# Redesigning a nanobody against a NifU domain protein

The target is a nitrogen-fixing NifU domain protein from Thermomonosporaceae.

Target sequence: MAETALLGGQAERPGKTPPEDGAERPGGNRLDDREVTERLQALEEILAHLERLPGPTAETALDAVALLTQVYGEALARVMDRLAAHPDLAGALAADDLVGHLLGLHGVHPVPVAERITRALADIRPHLRARGGDAELIAVSDGVARVRLSARGCGSSAAQLRQAVEAAIGAAAPELSGIEQVTDPPARPAAFVPAEALLRKPEGAR

Starting nanobody, numbered sequentially rather than by an antibody scheme: QVQLVESGGGLVQAEGSLRLSCLVSGDVREMYLIGWYRQAPGKQREFVARIILPNRISYADSVRGRFTISKDNSKKTLYLQMGSLQPEDTAVYYCRLLSSQPYWGQGTQVTVSS

The two are predicted to dock like this:
């Protein structure tokens, strides 16, 4: 603040090249998005290996991972507690892909889970519709998102649409325990009655 | 003190379904590394399904594709949806939570008749 004020007010000259955008990260040992992805992939492989091993040593290793995750999650919760009076800053933090994902995972995201899912579905809807599909969030309850998928096409197209929907919801709402597809019997308005059905006796012939 | 209470067990015919619940009570804010184990008569207790990280779920090979684990942090409840049940799934099912130490529930009996 004070040093900015001492230097402040200097108008930038027209046509000056903008300041370099490669400002150093605090701490020096930072990961970019690609490096984060690589660490997450490596963690996935190690965890998969541990999960296949029987016995108490593998259980202890998984316990250690869980305890570490709990401590870091509490640190995030305390950060969000300090931001309770600053919703614009909390929103800005949640807009970062990595931070927003972690806030969801630890149950401290400022945006409600149903709203995050609805936004994620809206973002992929043009992709779904290009393949003759759509998805609608019906409810989130008991940690489970219930979605209605509609698809026109062969079974492989339906499976691809389901995979895309589940991936989008999982990224937006990692705290979910699962995703269920709702399958209701189709409603049949009279306008869709086949001509063959119009020739039949009324059901009430009881 | 942390307590775990399983429910939802019972008798079901082969190919049937059951949903188990585990209610977590006490001084627990988040449920990291929580899962289901089972013990059949005369056998050692074995892993069934677990959630180790907030978004990581794993299953024993014998139940993969038939069982689904889930949790609801707001209700402090862990679930196990069991489908396509077989007589070999007959066991007492336990939930386990890691908090400051491992905690176990009392178990709920699942019996699958042929």
């Amino acid at each position: 603040m004070a040093e900015t004020a001492l230097l402040g007010g200097q108008a930038e000259r027209p046509g000056k090249t903008p300041p370099e955008d490669g400002a150093e990260r605090p701490g020096g040992n930072r990961l970019d998005d690609r490096e984060v992805t690589e660490r997450l992939q490596a963690l996935e492989e190690i965890l998969a290996h541990l999960e296949r091993l029987p016995g108490p040593t593998a259980e202890t290793a998984l316990d250690a991972v869980a305890l570490l995750t709990q401590v870091y999650g509490e640190a995030l919760a305390r950060v969000m507690d300090r931001l309770a009076a600053h919703p614009d800053l909390a929103g800005a933090l949640a807009a970062d892909d990595l931070v927003g994902h972690l806030l969801g995972l630890h149950g401290v995201h400022p945006v409600p889970v149903a709203e995050r899912i609805t936004r994620a579905l809206a973002d992929i809807r043009p992709h779904l519709r290009a393949r003759g599909g759509d998805a609608e969030l019906i409810a989130v309850s008991d940690g489970v998102a219930r979605v209605r998928l509609s698809a026109r096409g062969c079974g492989s197209s339906a499976a691809q649409l389901r995979q895309a929907v589940e991936a989008a919801i999982g990224a937006a709402a990692p705290e979910l325990s699962g995703i269920e597809q709702v399958t209701d019997p189709p409603a049949r308005p009279a306008a869709f009655v086949p001509a063959e059905a119009l020739l039949r006796k009324p059901e009430g012939a009881r | 003190q942390v307590q775990l209470v399983e429910s939802g067990g019972g008798l079901v015919q082969a190919e049937g379904s059951l949903r188990l619940s585990c209610l977590v009570s006490g001084d627990v804010r988040e449920m990291y590394l929580i899962g289901w184990y089972r013990q059949a008569p005369g056998k050692q207790r074995e892993f069934v399904a677990r959630i180790i990280l907030p978004n990581r779920i794993s299953y024993a090979d014998s139940v993969r594709g038939r069982f689904t684990i889930s949790k609801d942090n707001s209700k402090k409840t862990l679930y196990l949806q069991m489908g396509s049940l077989q007589p070999e799934d007959t066991a007492v099912y336990y939930c386990r939570l890691l908090s400051s130490q491992p905690y176990w529930g009392q178990g709920t009996q699942v019996t699958v008749s042929s």

Every structure and binding outcome described here comes from computational prediction, with nothing measured.

## Round 1

The way I see it, lysine in place of the nanobody's Arg56, with glycine in place of Pro102, is a large predicted loss for binding. In CDR2, Arg56 forms salt bridges with target Glu44 and Glu51 and lies against target Leu47, whereas Pro102 in CDR3 has no lasting contact. The variant cannot be placed reliably on the target. Lysine may span two carboxylates poorly, or glycine may loosen CDR3.

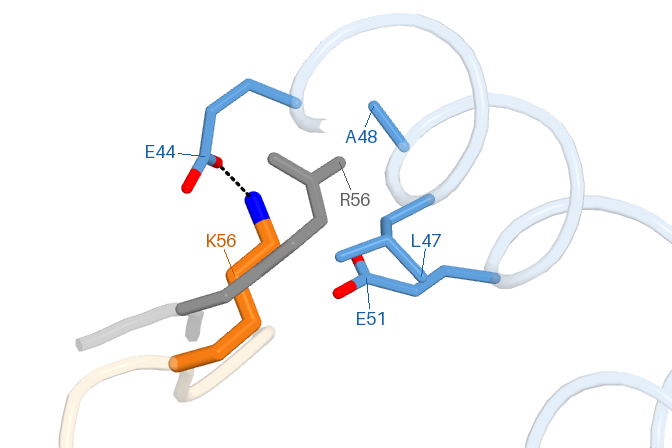
Lysine (orange) in place of Arg56 (gray), with target Glu44, Leu47 and Glu51 (blue). In every panel, a dashed line is a polar contact in that particular model; some don't hold up in repeat predictions, and the text doesn't count them.

## Round 2

Here we examine arginine in place of Leu33 and lysine in place of Arg50, and predicted binding is diminished. In CDR1, Leu33 rests on target Asp63 and Ala66, while Arg33 pairs with target Glu59 and Asp63. However, Lys50 gives up arginine's hold on target Glu59 and Leu62, and framework Tyr37 also loses Glu59. The new salt bridges seem to displace existing interactions.

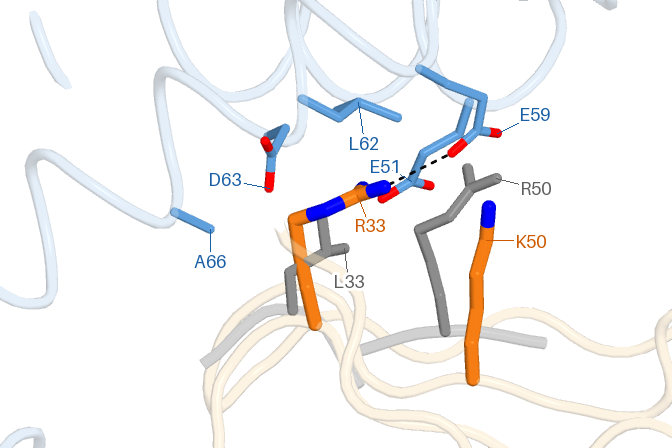
Arginine in place of Leu33 and lysine in place of Arg50, with target Glu59, Leu62 and Asp63.

## Round 3

With leucine in place of Arg29 and lysine in place of Arg50, predicted binding goes down. Leucine cannot keep the CDR1 salt bridge to target Glu74. Lys50 pairs with target Glu59 and Asp63 but leaves Leu62, so either lost charge pairing or lost packing could be responsible.

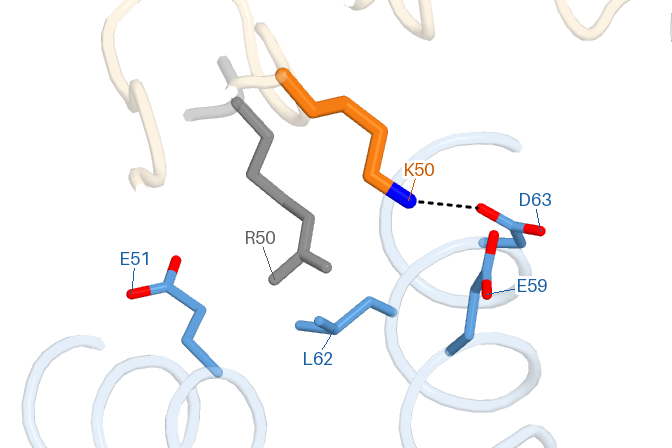
Lysine in place of Arg50, with target Glu59, Leu62 and Asp63.

## Round 4

The mutant with leucine in place of Ile52 and phenylalanine in place of Leu53 classifies as affinity-enhancing in the prediction. The nanobody shifts, moving residue 52 from target Leu62 and Val65 to Ala66. Phe53 keeps leucine's contact with target Thr69 and adds Leu105 and His106, while binder Asn55 gains hydrogen bonds to the target backbone. The broad ring plausibly covers this patch better, though neither replacement is tested alone. This design becomes the parent.

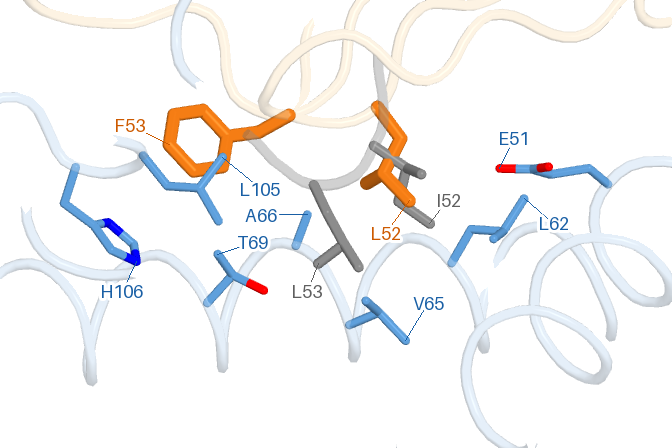
Leucine in place of Ile52 and phenylalanine in place of Leu53, with target Ala66, Thr69, Leu105 and His106.

## Round 5

To my eye, lysine in place of Arg50, arginine in place of Phe53 and leucine in place of Pro54 amount to a heavy predicted loss. In a shifted pose, Lys50 trades target Leu62 for Glu51, and Leu54 keeps target Leu105 while adding Glu175. Arg53 only grazes the target where the ring sat snugly, suggesting that a flexible cation suits this patch poorly.

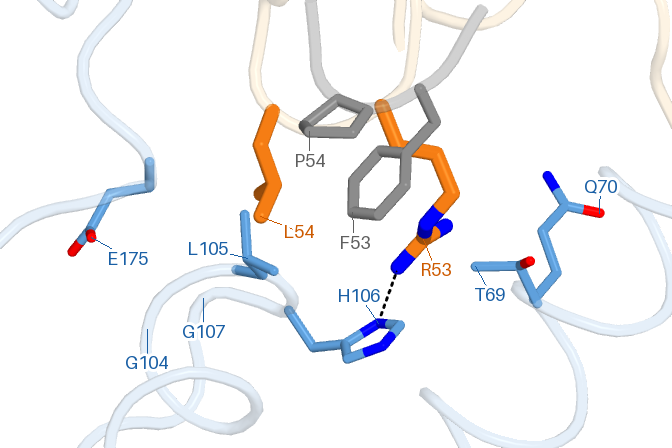
Leucine in place of Pro54 and arginine in place of Phe53, with target Thr69, Leu105, His106 and Glu175.

## Round 6

This round examines asparagine in place of both Arg50 and Arg96, and modelled binding is greatly diminished. In the parent, Arg50 leans on target Leu62, and Arg96 in CDR3 bridges target Glu59 and Asp63. No dependable arrangement emerges for the variant. Short, neutral asparagines presumably lack the reach and charge this acidic helix calls for.

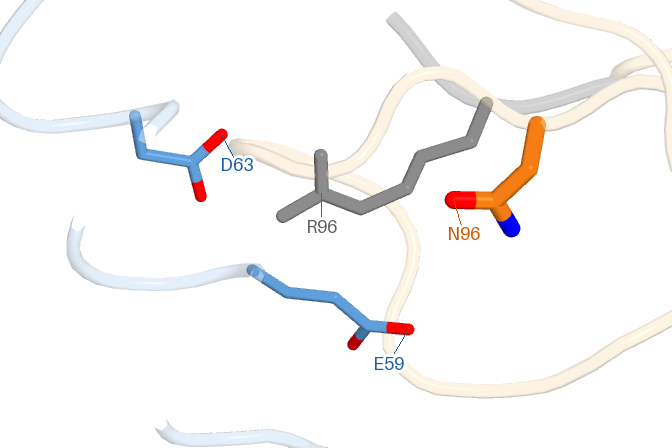
Asparagine in place of Arg96, with target Glu59 and Asp63.

## Round 7

What happens with phenylalanine in place of Leu33 and lysine in place of both Phe53 and Arg56 is that predicted binding drops sharply. The nanobody moves, and Phe33 meets target Ala66 and Gln70 but leaves Leu62 and Asp63. Lys53 merely brushes target Leu105 and His106, and Lys56 holds neither of arginine's salt bridges. Positive charge alone appears insufficient at position 56.

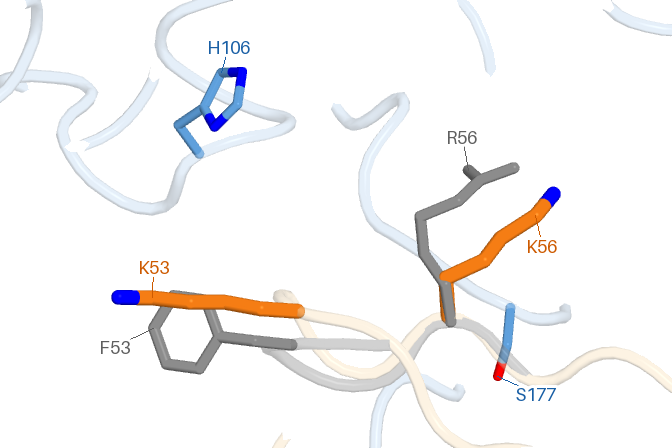
Lysine in place of Arg56 and Phe53, with target His106 and Ser177 and the old binder overlaid on the new pose.

## Round 8

Arginine in place of Tyr32, proline in place of Leu52 and phenylalanine in place of Arg56 give a mutant predicted to be strongly affinity-reducing. As the pose changes, residues 32 and 52 lose their packing on target Gln70 and Ala66, respectively. Phe56 finds target Leu105 but cannot replace the salt bridges to Glu44 and Glu51. Proline may also distort CDR2.

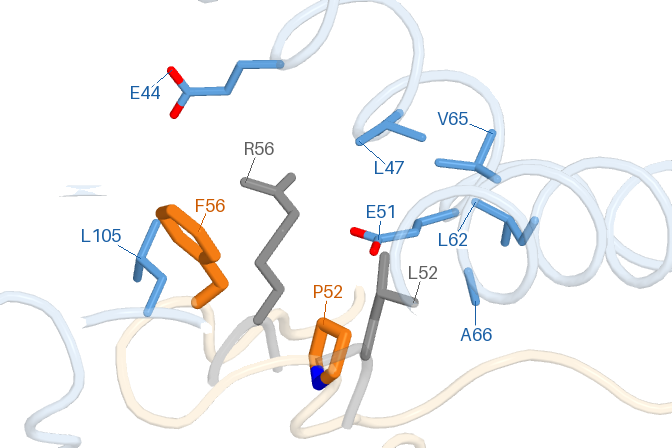
Phenylalanine in place of Arg56 and proline in place of Leu52, with target Glu44, Glu51, Ala66 and Leu105.

## Round 9

I read phenylalanine in place of Leu52, with tyrosine in place of both Arg56 and Ser58, as a predicted loss for binding. All three rings find packing in an altered pose, each touching target Leu47. Yet Arg56's two salt bridges disappear, as does binder Asn55's hydrogen bond to target Glu175. The added packing apparently fails to repay those polar contacts.

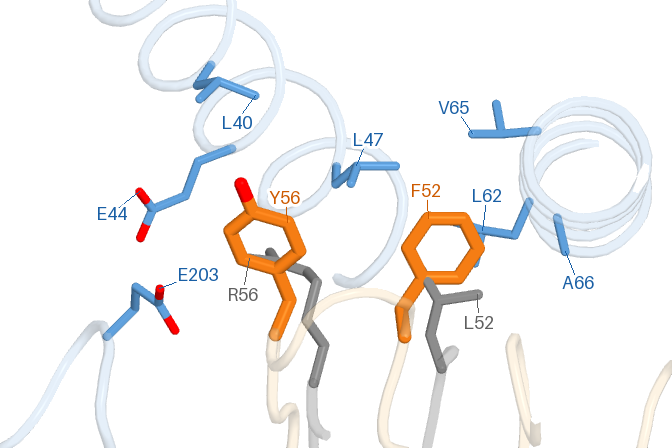
Phenylalanine in place of Leu52 and tyrosine in place of Arg56, with target Glu44, Leu47, Val65 and Ala66.

## Round 10

Here the test is glutamine in place of Glu30 and serine in place of Leu98, and computed binding is enhanced. Glu30 has no stable partner, and Gln30 only skims target Leu105, but shedding a negative charge may help against an acidic surface. In CDR3, Ser98 exchanges leucine's packing on target Asp63 and Leu67 for a hydrogen bond to Asp63, a natural role for a hydroxyl. Both replacements pass into the parent.

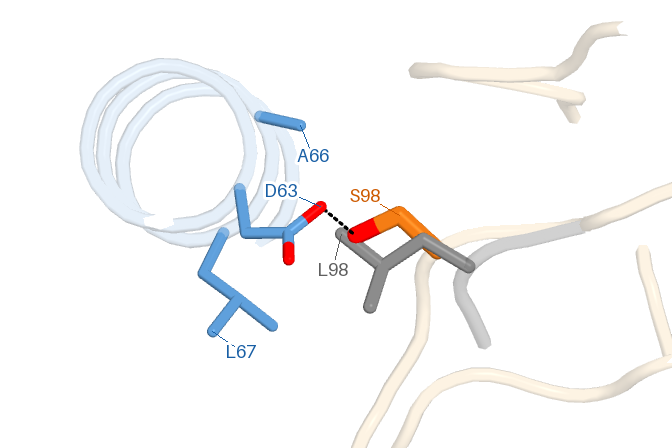
Serine in place of Leu98, with target Asp63, Ala66 and Leu67.

## Round 11

With arginine in place of Tyr32 and threonine in place of Arg96, expected binding falls. Tyr32 lies across target Thr69, Gln70 and His106, hydrogen-bonding to the histidine. In the shifted complex, Arg32 leaves His106 and pairs with target Asp63, which Thr96 no longer holds. In effect, one salt bridge changes hands while the tyrosine's hydrogen bond is forfeited.

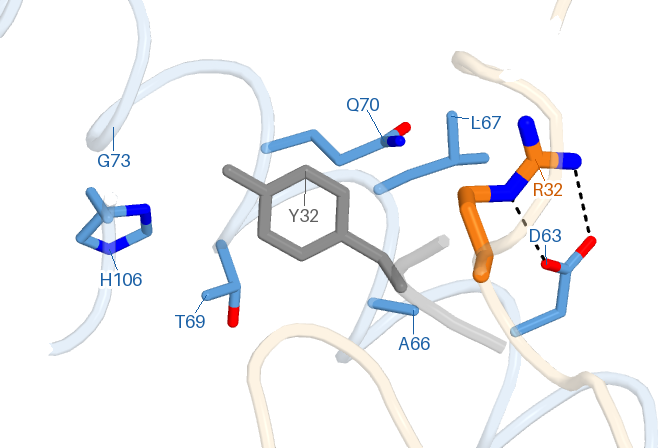
Arginine in place of Tyr32, with target Asp63, Thr69, Gln70 and His106.

## Round 12

The mutant carrying serine in place of Tyr32 and leucine in place of Phe53 is classed as affinity-reducing by the prediction. Both parent rings cover target Thr69 and His106. After the nanobody resettles, Ser32 scarcely reaches target Gln70, and Leu53 retains only target Thr69. Smaller side chains seem unable to span this patch.

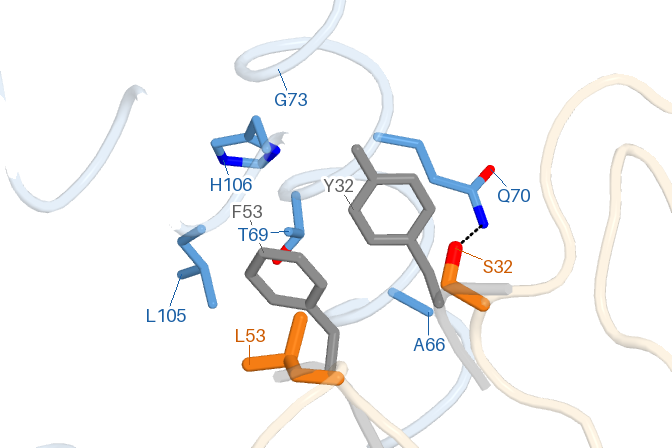
Serine in place of Tyr32 and leucine in place of Phe53, with target Thr69, Gln70, Leu105 and His106.

## Round 13

As I see it, tyrosine in place of Leu52, serine in place of Asn55 and aspartate in place of Ser99 are a predicted gain. Where Leu52 touches target Leu47 and Val65, Tyr52 packs against Leu47, Glu51 and Leu62 and hydrogen-bonds to Glu51, a plausible match for this partly greasy, partly acidic surface. Residue 55's hydrogen bond moves from the backbone of target Leu176 to that of Pro174.

Residue 99, formerly just brushing target Leu67, bonds to target Gln70 through its own backbone, so its charge has no evident role. Framework Arg19 gains a salt bridge to target Asp142, while binder Arg56 loses its bridge to Glu51. Credit cannot be divided among the three replacements, and all enter the parent.

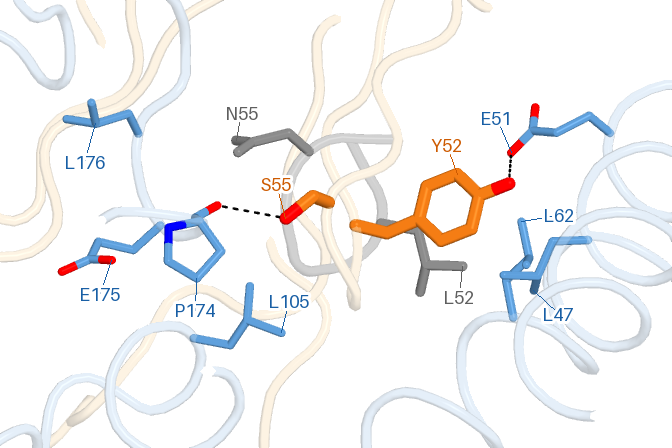
Tyrosine in place of Leu52 and serine in place of Asn55, with target Leu47, Glu51, Leu62 and Pro174.

## Round 14

Here we consider lysine in place of both Phe53 and Arg96, and predicted binding is severely diminished. Lys96 preserves the salt bridges to target Glu59 and Asp63, whereas Lys53 keeps target Leu105 but loses Thr69 and His106. That points toward the missing ring, although binder Arg19, Tyr52 and Tyr79 also lose polar contacts.

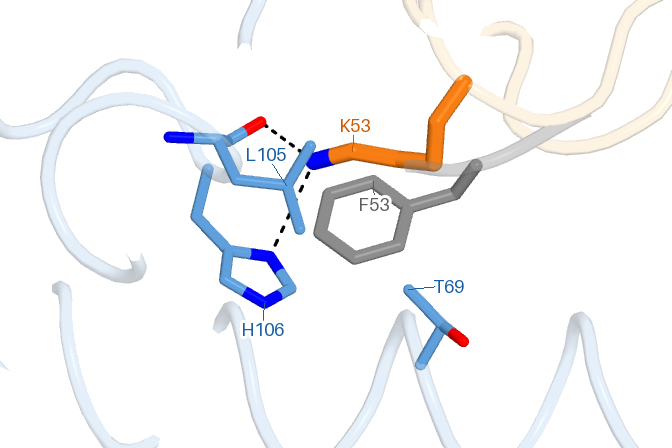
Lysine in place of Phe53, with target Thr69, Leu105 and His106 and the old binder overlaid on the new pose.

## Round 15

What happens with arginine in place of Tyr32, threonine in place of Leu33 and serine in place of Asp99 is that modelled binding falls steeply. The pose shifts, leaving Arg32 with only target Gln70. Thr33 loses leucine's contacts with target Leu62 and Ala66, and residue 99 loses its bond to target Gln70. Stripping the packing from CDR1 probably contributes.

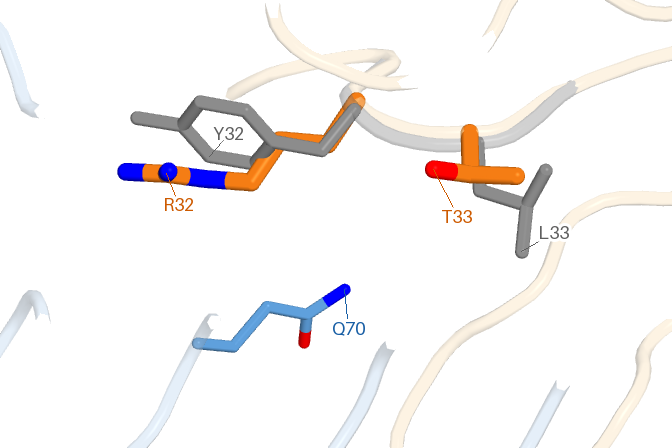
Arginine in place of Tyr32 and threonine in place of Leu33, with target Gln70 and the old binder overlaid on the new pose.

## Round 16

Tyrosine in place of Arg50 and threonine in place of Ser58 make a mutant computed to be strongly affinity-reducing. Both parent residues hold target Glu51, Arg50 by a salt bridge and Ser58 by a hydrogen bond. The variant has no trustworthy placement, so I can only suspect lost charge and crowding around that glutamate.

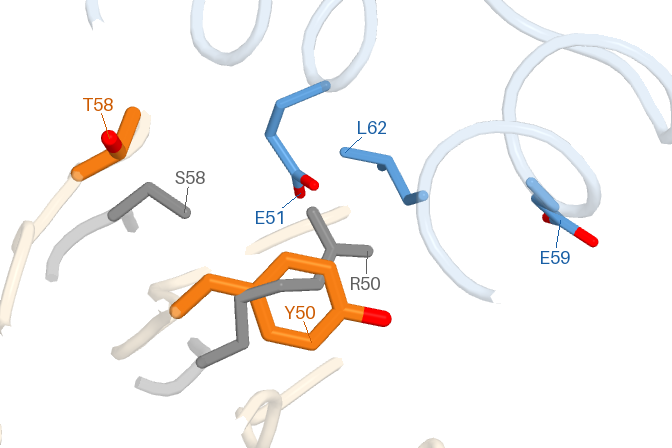
Tyrosine in place of Arg50 and threonine in place of Ser58, with target Glu51, Glu59 and Leu62.

## Round 17

In my reading, serine in place of both Ile51 and Phe53 is a major predicted loss. Ile51 hardly meets the target, but Phe53 covers target Thr69, Leu105 and His106, and neither serine makes a persistent contact. Losing the ring is the likeliest cause, though Ile51 may also support CDR2 from within.

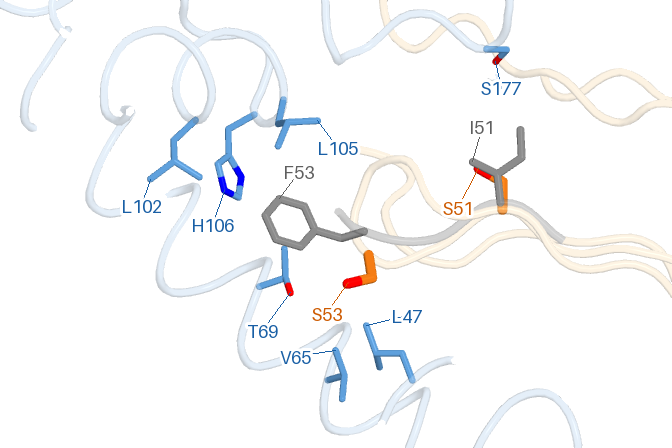
Serine in place of Phe53 and Ile51, with target Thr69, Leu105, His106 and Ser177.

## Round 18

Here valine in place of Tyr52 and tyrosine in place of Ser55 are examined, and expected binding is much diminished. Val52 still touches target Glu51 but loses the hydrogen bond and the packing on Leu47 and Leu62. Tyr55 lies against target Leu105 and Pro174 without serine's bond to the backbone. Binder Arg56 regains Glu51 as Ser58 lets go of it, apparently too little compensation.

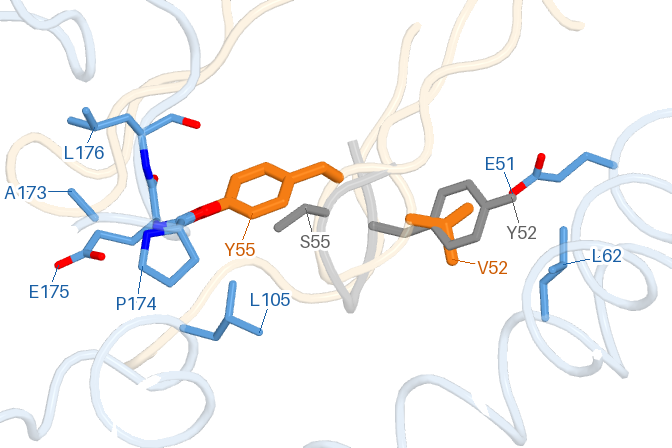
Tyrosine in place of Ser55 and valine in place of Tyr52, with target Glu51, Leu62, Leu105 and Pro174.

## What the target wants

The best design is the parent from round 13, predicted to bind far better than the start. Its new residues are Gln30, Tyr52, Phe53, Ser55, Ser98 and Asp99.

Final sequence: QVQLVESGGGLVQAEGSLRLSCLVSGDVRQMYLIGWYRQAPGKQREFVARIYFPSRISYADSVRGRFTISKDNSKKTLYLQMGSLQPEDTAVYYCRLSDSQPYWGQGTQVTVSS

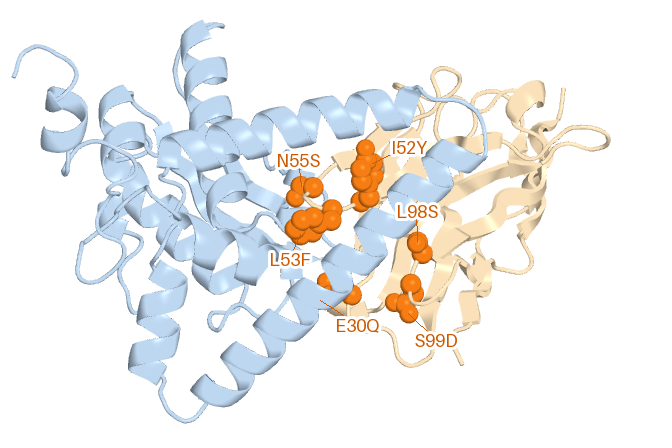
The whole final complex, with the target pale blue, the binder pale orange and side chains that differ from the start as orange spheres.

Because replacements always come in groups, preferences at single positions are inferences. The predictions favor aromatic rings at binder positions 32 and 53, together covering target Thr69, Gln70, Leu105 and His106. Beside them, they favor leucine at 33 against target Leu62 and Ala66, and tyrosine at 52 to combine packing with a hydrogen bond to target Glu51.

Around this core, the favored design meets the target's acids with arginines: binder Arg29 with Glu74, Arg50 with Glu51, Arg56 with Glu44, and Arg96 with Glu59 and Asp63. Small serines at 55, 58 and 98 supply hydrogen bonds, and framework Arg19, Lys75 and Tyr79 hold target Asp142.

The predictions disfavor designs that put small or positively charged side chains at 32 or 53, or that trade the interface arginines for neutral residues or even lysine. Extra bulk at 55, 56 or 58 is likewise best avoided where it costs a hydrogen bond or salt bridge.